Side-chain choices for a minibinder against a DUF416 protein

How can a small protein cover a helical surface where hydrophobic side chains lie among charged ones? Burying the first kind is favorable, while stripping water from the second has a cost. The target here is a DUF416 family protein from Pseudomonas, and the binder has 63 residues. None of these binders was made or tested, so every structure and outcome is computed.

Target: MPRAQAGLFCLLAAERLVPVYRAFSEKYRSGTDVNAEVLELLFQQVGRWHGLPLQALHQRLYEAIPDTQDFSDELADQAQCAVIGTCYCIEYLLSGEPDKARWAVGKVLEAIDVLDEPLEQEIAHELAWCSRLLELLECREQDDPRSIARLRWDNQQHCVPVVASNGQ

Starting binder: MRRKLDLEEFRRSPAGQAQAARVKDRLLPFRPAFARFLEAFLRFFGLSPSYRFDGVSLDELRQ

Predicted starting complex, target first:
């Protein structure tokens, strides 16, 4: 089981895409927001992920991944990034393989790439925030619920913008 | 019945590779910020400067 701070870094990356999948699920009425539900459970269990049915949670997310061939909407591209990113977080928790953490961050960057303009500000913002998070996580107690809640609140101010689905 | 996406198959597919390549192209103009992030990432995860983040390593960025 990987370190709490490393798992938390991955979860925070996936959290920056929560508004994207939420917007998708609302637009297409695809049932409950499974992505946010699974992420919330994972955040509540920092330091205790071993006790969760991670394979079952992964399967639940996997089944919710939007097939972008079923949609002609860039929001679906972003939503796919969100759910796959959360799947990679669980795969990181299961394996401890750093490639899974890289892939989770990669999905955040891919979701930013969906935006029409101006990507320079969003890319720079994401890189700076990731760097800041890595510094914070090196120096923080990770099991304290108040510290986790504060870090999540800060992280939520850096969410990836939802692509405009009703552009003119 | 909804068809499941094979994540490994997608990542290796032409579509998945093209998406990753677009992200790399967007990161290269931000070399100082990208290098700073990658340095922090490598240190945090105990990885070498030759580790490739979407086709680019810290060693290559510093050259």
């Amino acid at each position: 089981m990987p370190r709490a701070q490393a798992g938390l870094f991955c979860l925070l990356a996936a959290e920056r895409l929560v508004p994207v999948y939420r917007a998708f699920s609302e637009k297409y009425r695809s049932g409950t927001d499974v992505n946010a539900e699974v992420l919330e459970l994972l955040f509540q269990q920092v330091g205790r992920w071993h006790g969760l049915p991670l394979q079952a949670l992964h399967q639940r997310l996997y089944e919710a991944i939007p097939d972008t061939q079923d949609f002609s909407d860039e929001l679906a591209d972003q939503a796919q990034c969100a759910v796959i990113g959360t799947c990679y977080c669980i795969e990181y928790l299961l394996s401890g393989e750093p490639d899974k953490a890289r892939w989770a961050v990669g999905k955040v960057l891919e979701a930013i790439d969906v935006l029409d303009e101006p990507l320079e500000q969003e890319i720079a913002h994401e890189l700076a925030w990731c760097s800041r998070l890595l510094e914070l996580l090196e120096c923080r107690e990770q099991d304290d619920p108040r510290s986790i809640a504060r870090l999540r609140w800060d992280n939520q101010q850096h969410c990836v913008p939802v692509v405009a689905s009703n552009g003119q | 019945m909804r068809r499941k996406l094979d994540l490994e198959e997608f990542r290796r597919s032409p579509a998945g590779q093209a998406q990753a390549a677009r992200v790399k192209d967007r990161l290269l103009p931000f070399r100082p910020a990208f290098a700073r992030f990658l340095e922090a990432f490598l240190r945090f995860f105990g990885l070498s400067p030759s580790y490739r983040f979407d086709g680019v390593s810290l060693d290559e960025l510093r050259q």

Each candidate is compared with the template, the best design so far, beginning with the starting binder.

1. Does the R26F candidate bind the target more tightly than the template? Prediction: No, binding is essentially unchanged. In binder helix 2, arginine forms a salt bridge with target D113 and touches L119. Phenylalanine rests against target D113 and I123 instead, suggesting that the bridge is replaceable.

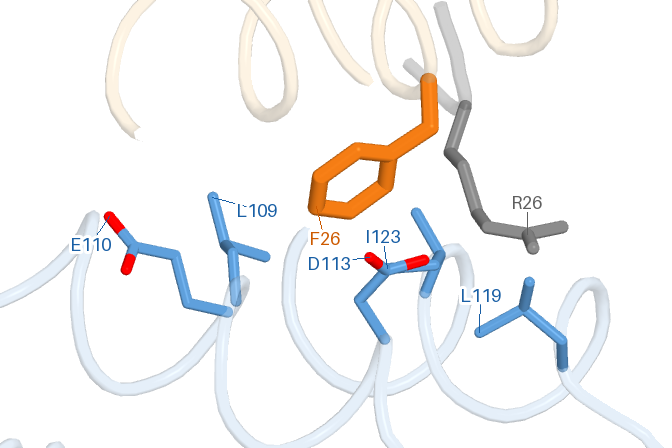
R26F near target D113, L119 and I123, with the old side chain gray, the new one orange and target residues blue. Here and below, any dashes link polar atoms that lie close in one sampled model; the description keeps to bonds found in a majority of the models.

2. Is F30V predicted to bind more strongly? Prediction: Yes, it appears to. In this loop, valine keeps phenylalanine's contacts with target E120 and A124 but leaves I123. Binder R26, P29 and A33 gain contacts nearby, although binder Q19 loses its hydrogen bond to target E110. The smaller side chain may let its neighbors settle closer. F30V joins the template.

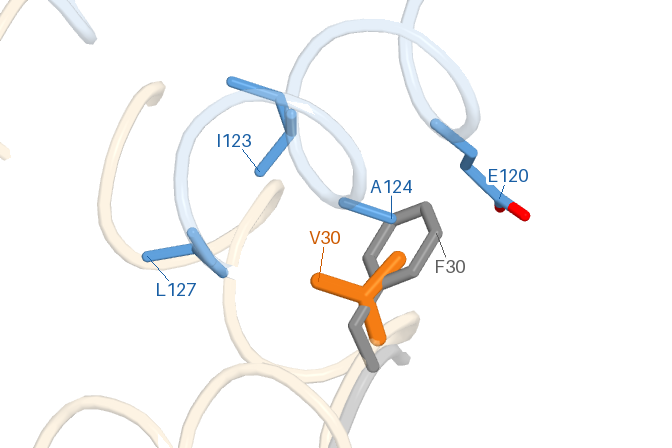
F30V beside target E120, I123 and A124.

3. True or false: F44L changes binding very little. Prediction: True. In binder helix 3, leucine retains target Q5, A6 and L134, giving up L137, E138 and a backbone hydrogen bond to target R3. The remaining hydrophobic contact may suffice. The template keeps F44.

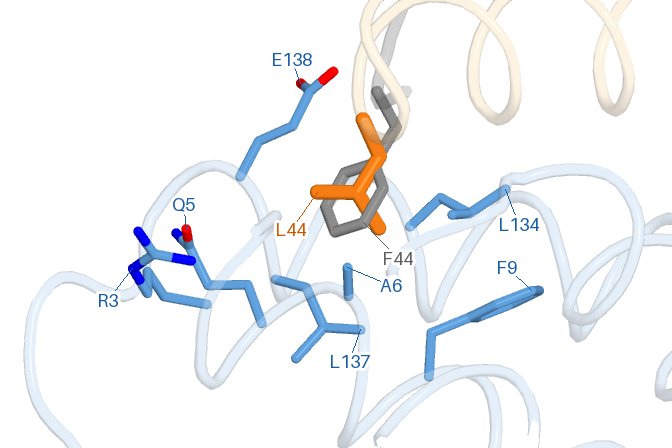
F44L among target Q5, A6, L134 and L137.

4. Does D6W bind more tightly than the template? Prediction: No, binding stays about the same. The loop aspartate hydrogen-bonds to target Y62, which tryptophan only grazes, while binder R3 gains contact with target I65. The large ring apparently finds little to cover.

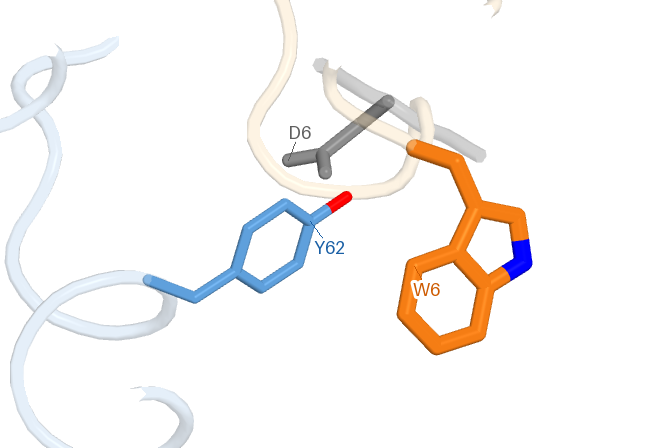
D6W beside target Y62.

5. Is A33E expected to bind more strongly? Prediction: No, it appears comparable. Both side chains reach from binder helix 3 to target A124 and L127, and the added charge finds no partner on the target.

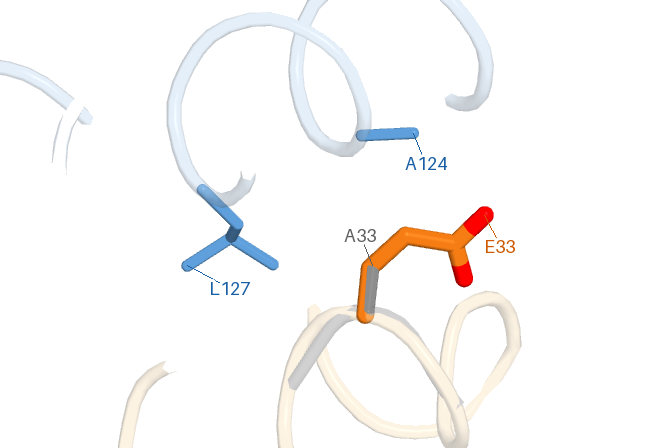
A33E with target A124 and L127.

6. True or false: R22P has little effect on binding. Prediction: True. Binder helix 2 loses this residue's salt bridge to target D113, and the pose shifts, perhaps because proline strains helices. Some contacts with target W103, L109 and E110 disappear, possibly offset as binder F10 meets target Y88 and binder R26 meets target L109.

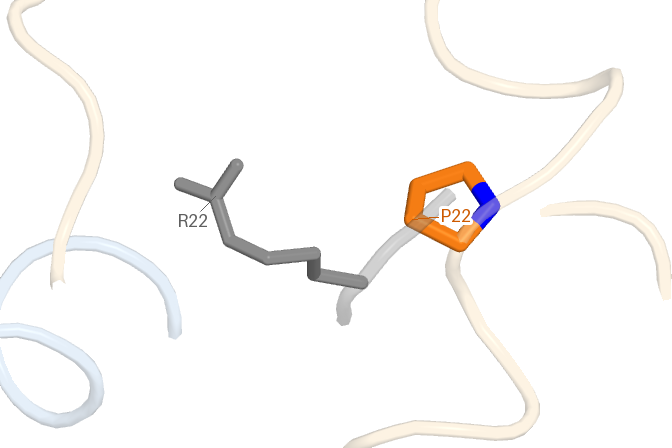
R22P, with the old binder laid onto the new pose.

7. Does F53I bind more tightly than the template? Prediction: No; binding is weaker. The loop phenylalanine lies against target R102 and V105, whereas isoleucine reaches only R102. Binder F41 also loses target F9, so the ring may both cover hydrophobic surface and support neighboring packing. F53 stays.

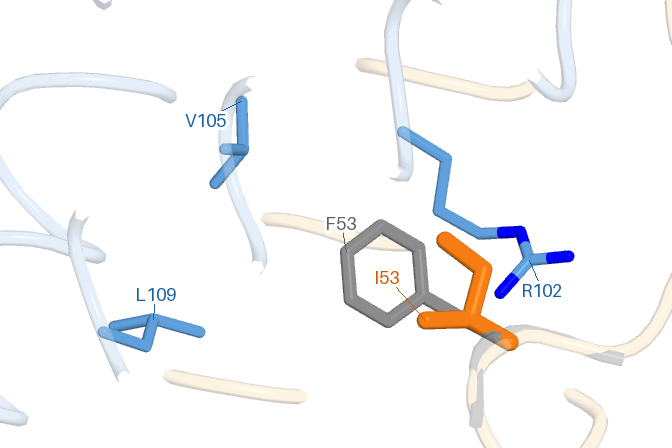
F53I near target R102, V105 and L109.

8. Is D54Y predicted to bind more strongly? Prediction: Yes, binding appears stronger. The loop aspartate's salt bridge to target R102 gives way to a tyrosine that rests on target G106 and hydrogen-bonds to its backbone and to E110. Binder F53 also gains target L109, and binder R2 pairs with target D67. Either the new contacts or the removal of negative charge near target E110 could help. D54Y is carried forward.

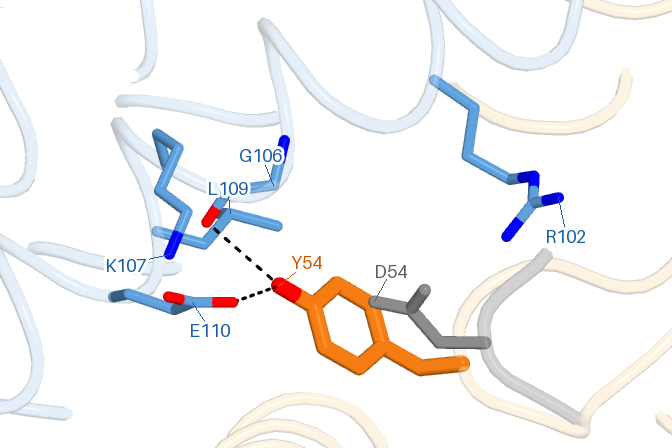
D54Y among target R102, G106 and E110.

9. True or false: F10M changes binding very little. Prediction: False; binding improves. In binder helix 1, phenylalanine has no lasting contact with the target, while methionine reaches target Q80 and I84. A flexible hydrophobic chain probably fits where a rigid ring cannot. F10M joins the template.

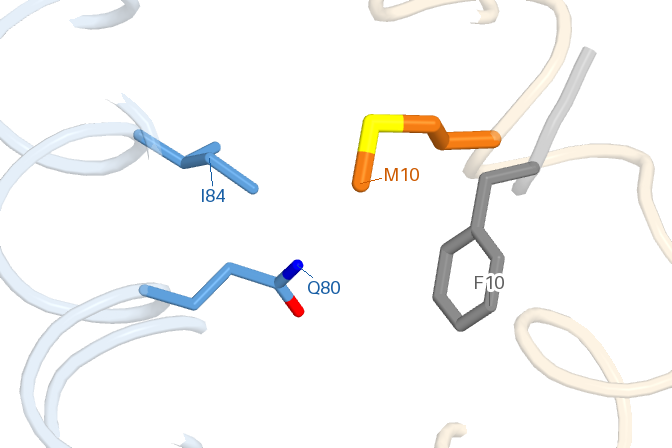
F10M beside target Q80 and I84.

10. Does L7R bind more tightly than the template? Prediction: No; binding weakens. Leucine in binder helix 1 nestles against target I84, C87 and Y88. Arginine keeps only Y88 of these, adding a hydrogen bond to target H58 and a salt bridge to E91, while binder R11 loses its hydrogen bond to target Y88. The new polar bonds, which compete with water, apparently cannot repay the lost hydrophobic packing. L7 stays.

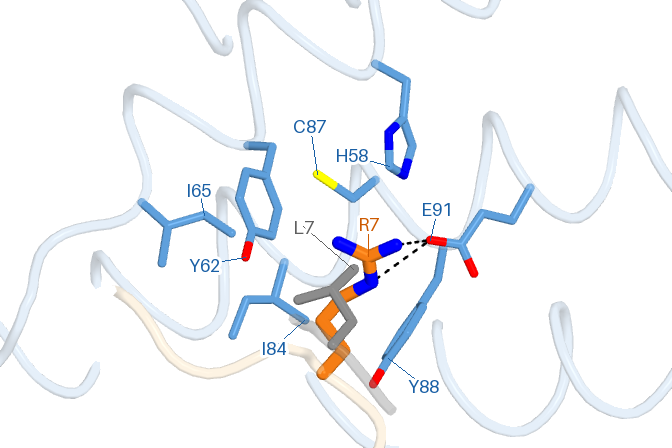
L7R among target H58, I84, C87, Y88 and E91.

11. Is F45I expected to bind more strongly? Prediction: No, it appears comparable. From binder helix 3, phenylalanine touches target F9, Y92, P98 and A101, and isoleucine only P98. The contacts do not explain why this loss is tolerated.

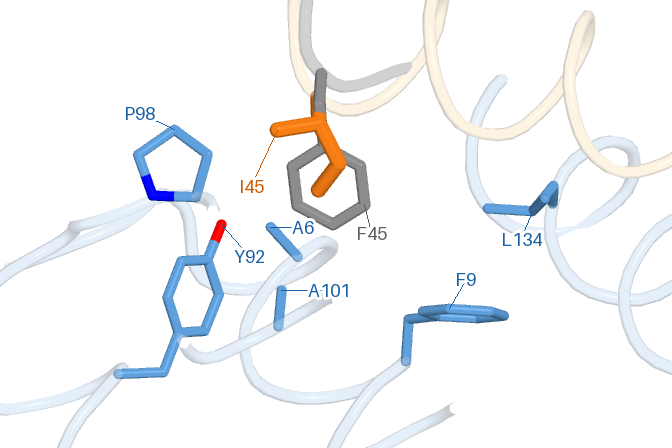
F45I near target F9, Y92, P98 and A101.

12. True or false: R22H leaves binding much as it is. Prediction: True. Histidine replaces the helix 2 salt bridge to target D113 with a hydrogen bond and close contact. Together with the proline result, this suggests that binder position 22 needs no charge.

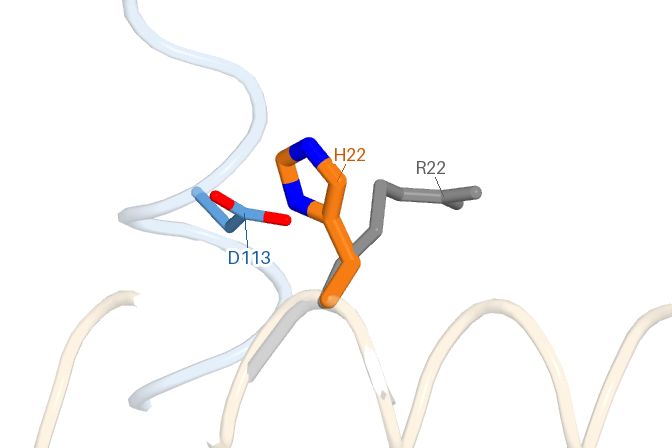
R22H beside target D113.

13. Does L5A bind more tightly than the template? Prediction: No, binding is essentially unchanged. This loop residue's backbone hydrogen bond to target Y62 fades to a glancing contact, and binder R2 and K4 lose some packing. The leucine side chain seems to contribute little.

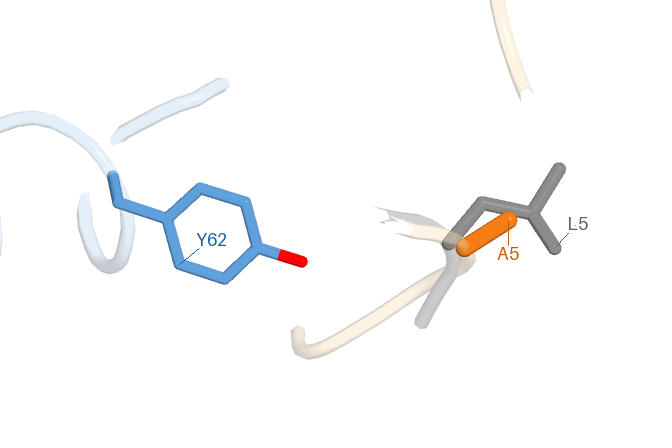
L5A next to target Y62.

14. Is R43A predicted to bind more strongly? Prediction: No, it appears similar. Arginine in binder helix 3 forms a salt bridge with target E138, which alanine cannot reach. The pair may gain little over interacting separately with water.

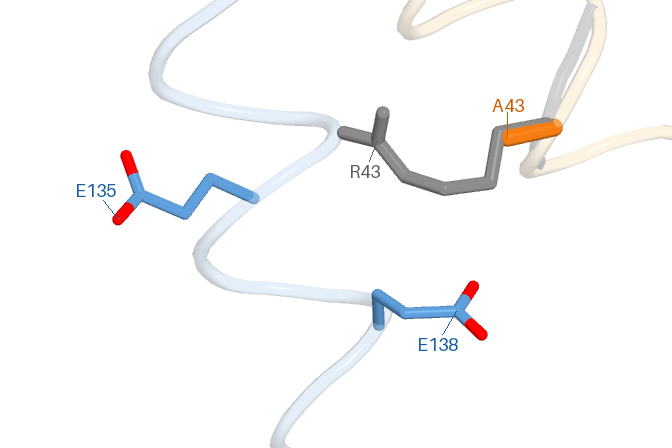
R43A near target E135 and E138.

15. True or false: R26A changes binding very little. Prediction: True. Alanine in helix 2 keeps contact with target I123 but loses L119 and the D113 salt bridge. As with phenylalanine here, the missing charge seems unimportant.

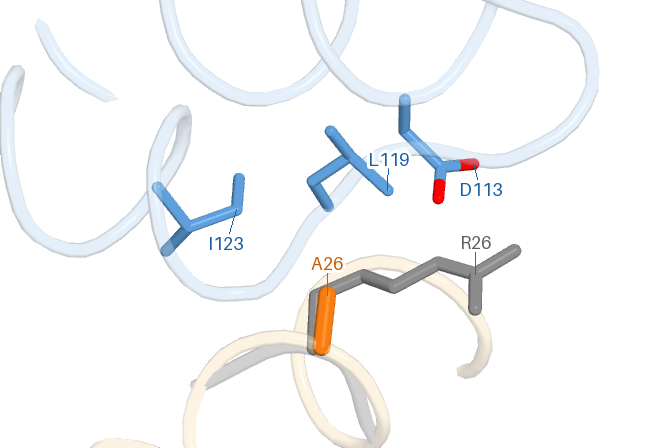
R26A with target D113, L119 and I123.

16. Does Y54V bind more tightly than the template? Prediction: No, binding is about the same. Valine loses tyrosine's hydrogen bonds to target G106 and E110 and merely brushes R102. The earlier gain at this loop position may therefore owe more to removing aspartate than to those bonds. The template keeps Y54.

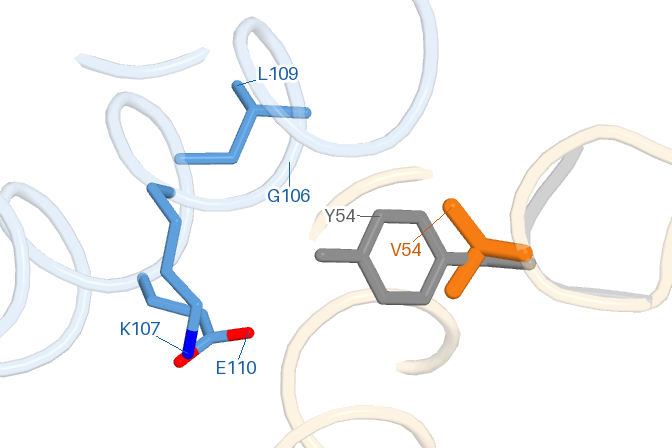
Y54V near target G106, K107, L109 and E110.

The best design overall carries F10M, F30V and D54Y. It is predicted to bind far better than the start, with a confidently modelled interface.

Final binder: MRRKLDLEEMRRSPAGQAQAARVKDRLLPVRPAFARFLEAFLRFFGLSPSYRFYGVSLDELRQ

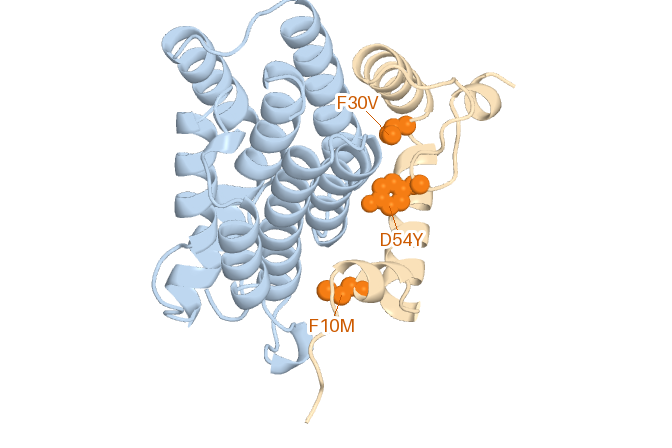
The final complex, with the target pale blue, the binder pale orange and side chains that differ from the start as orange spheres.

What does this target want? The predictions favor well-fitted hydrophobic side chains: binder L7 and M10 around target I84, an aromatic ring at binder position 53 against target R102 and V105, and compact V30 beside target E120 and A124. At binder position 54, they favor tyrosine over aspartate, and uncharged valine does about as well as tyrosine.

Binder F37, F41, F44 and F45 cover the hydrophobic surface around target F9 and L134, although the first two are never varied and the last two each tolerate a smaller hydrophobic residue. The salt bridges from binder positions 22, 26 and 43 appear individually dispensable. In the binder, the predictions argue against arginine at 7, phenylalanine at 10 or 30, isoleucine at 53 and aspartate at 54.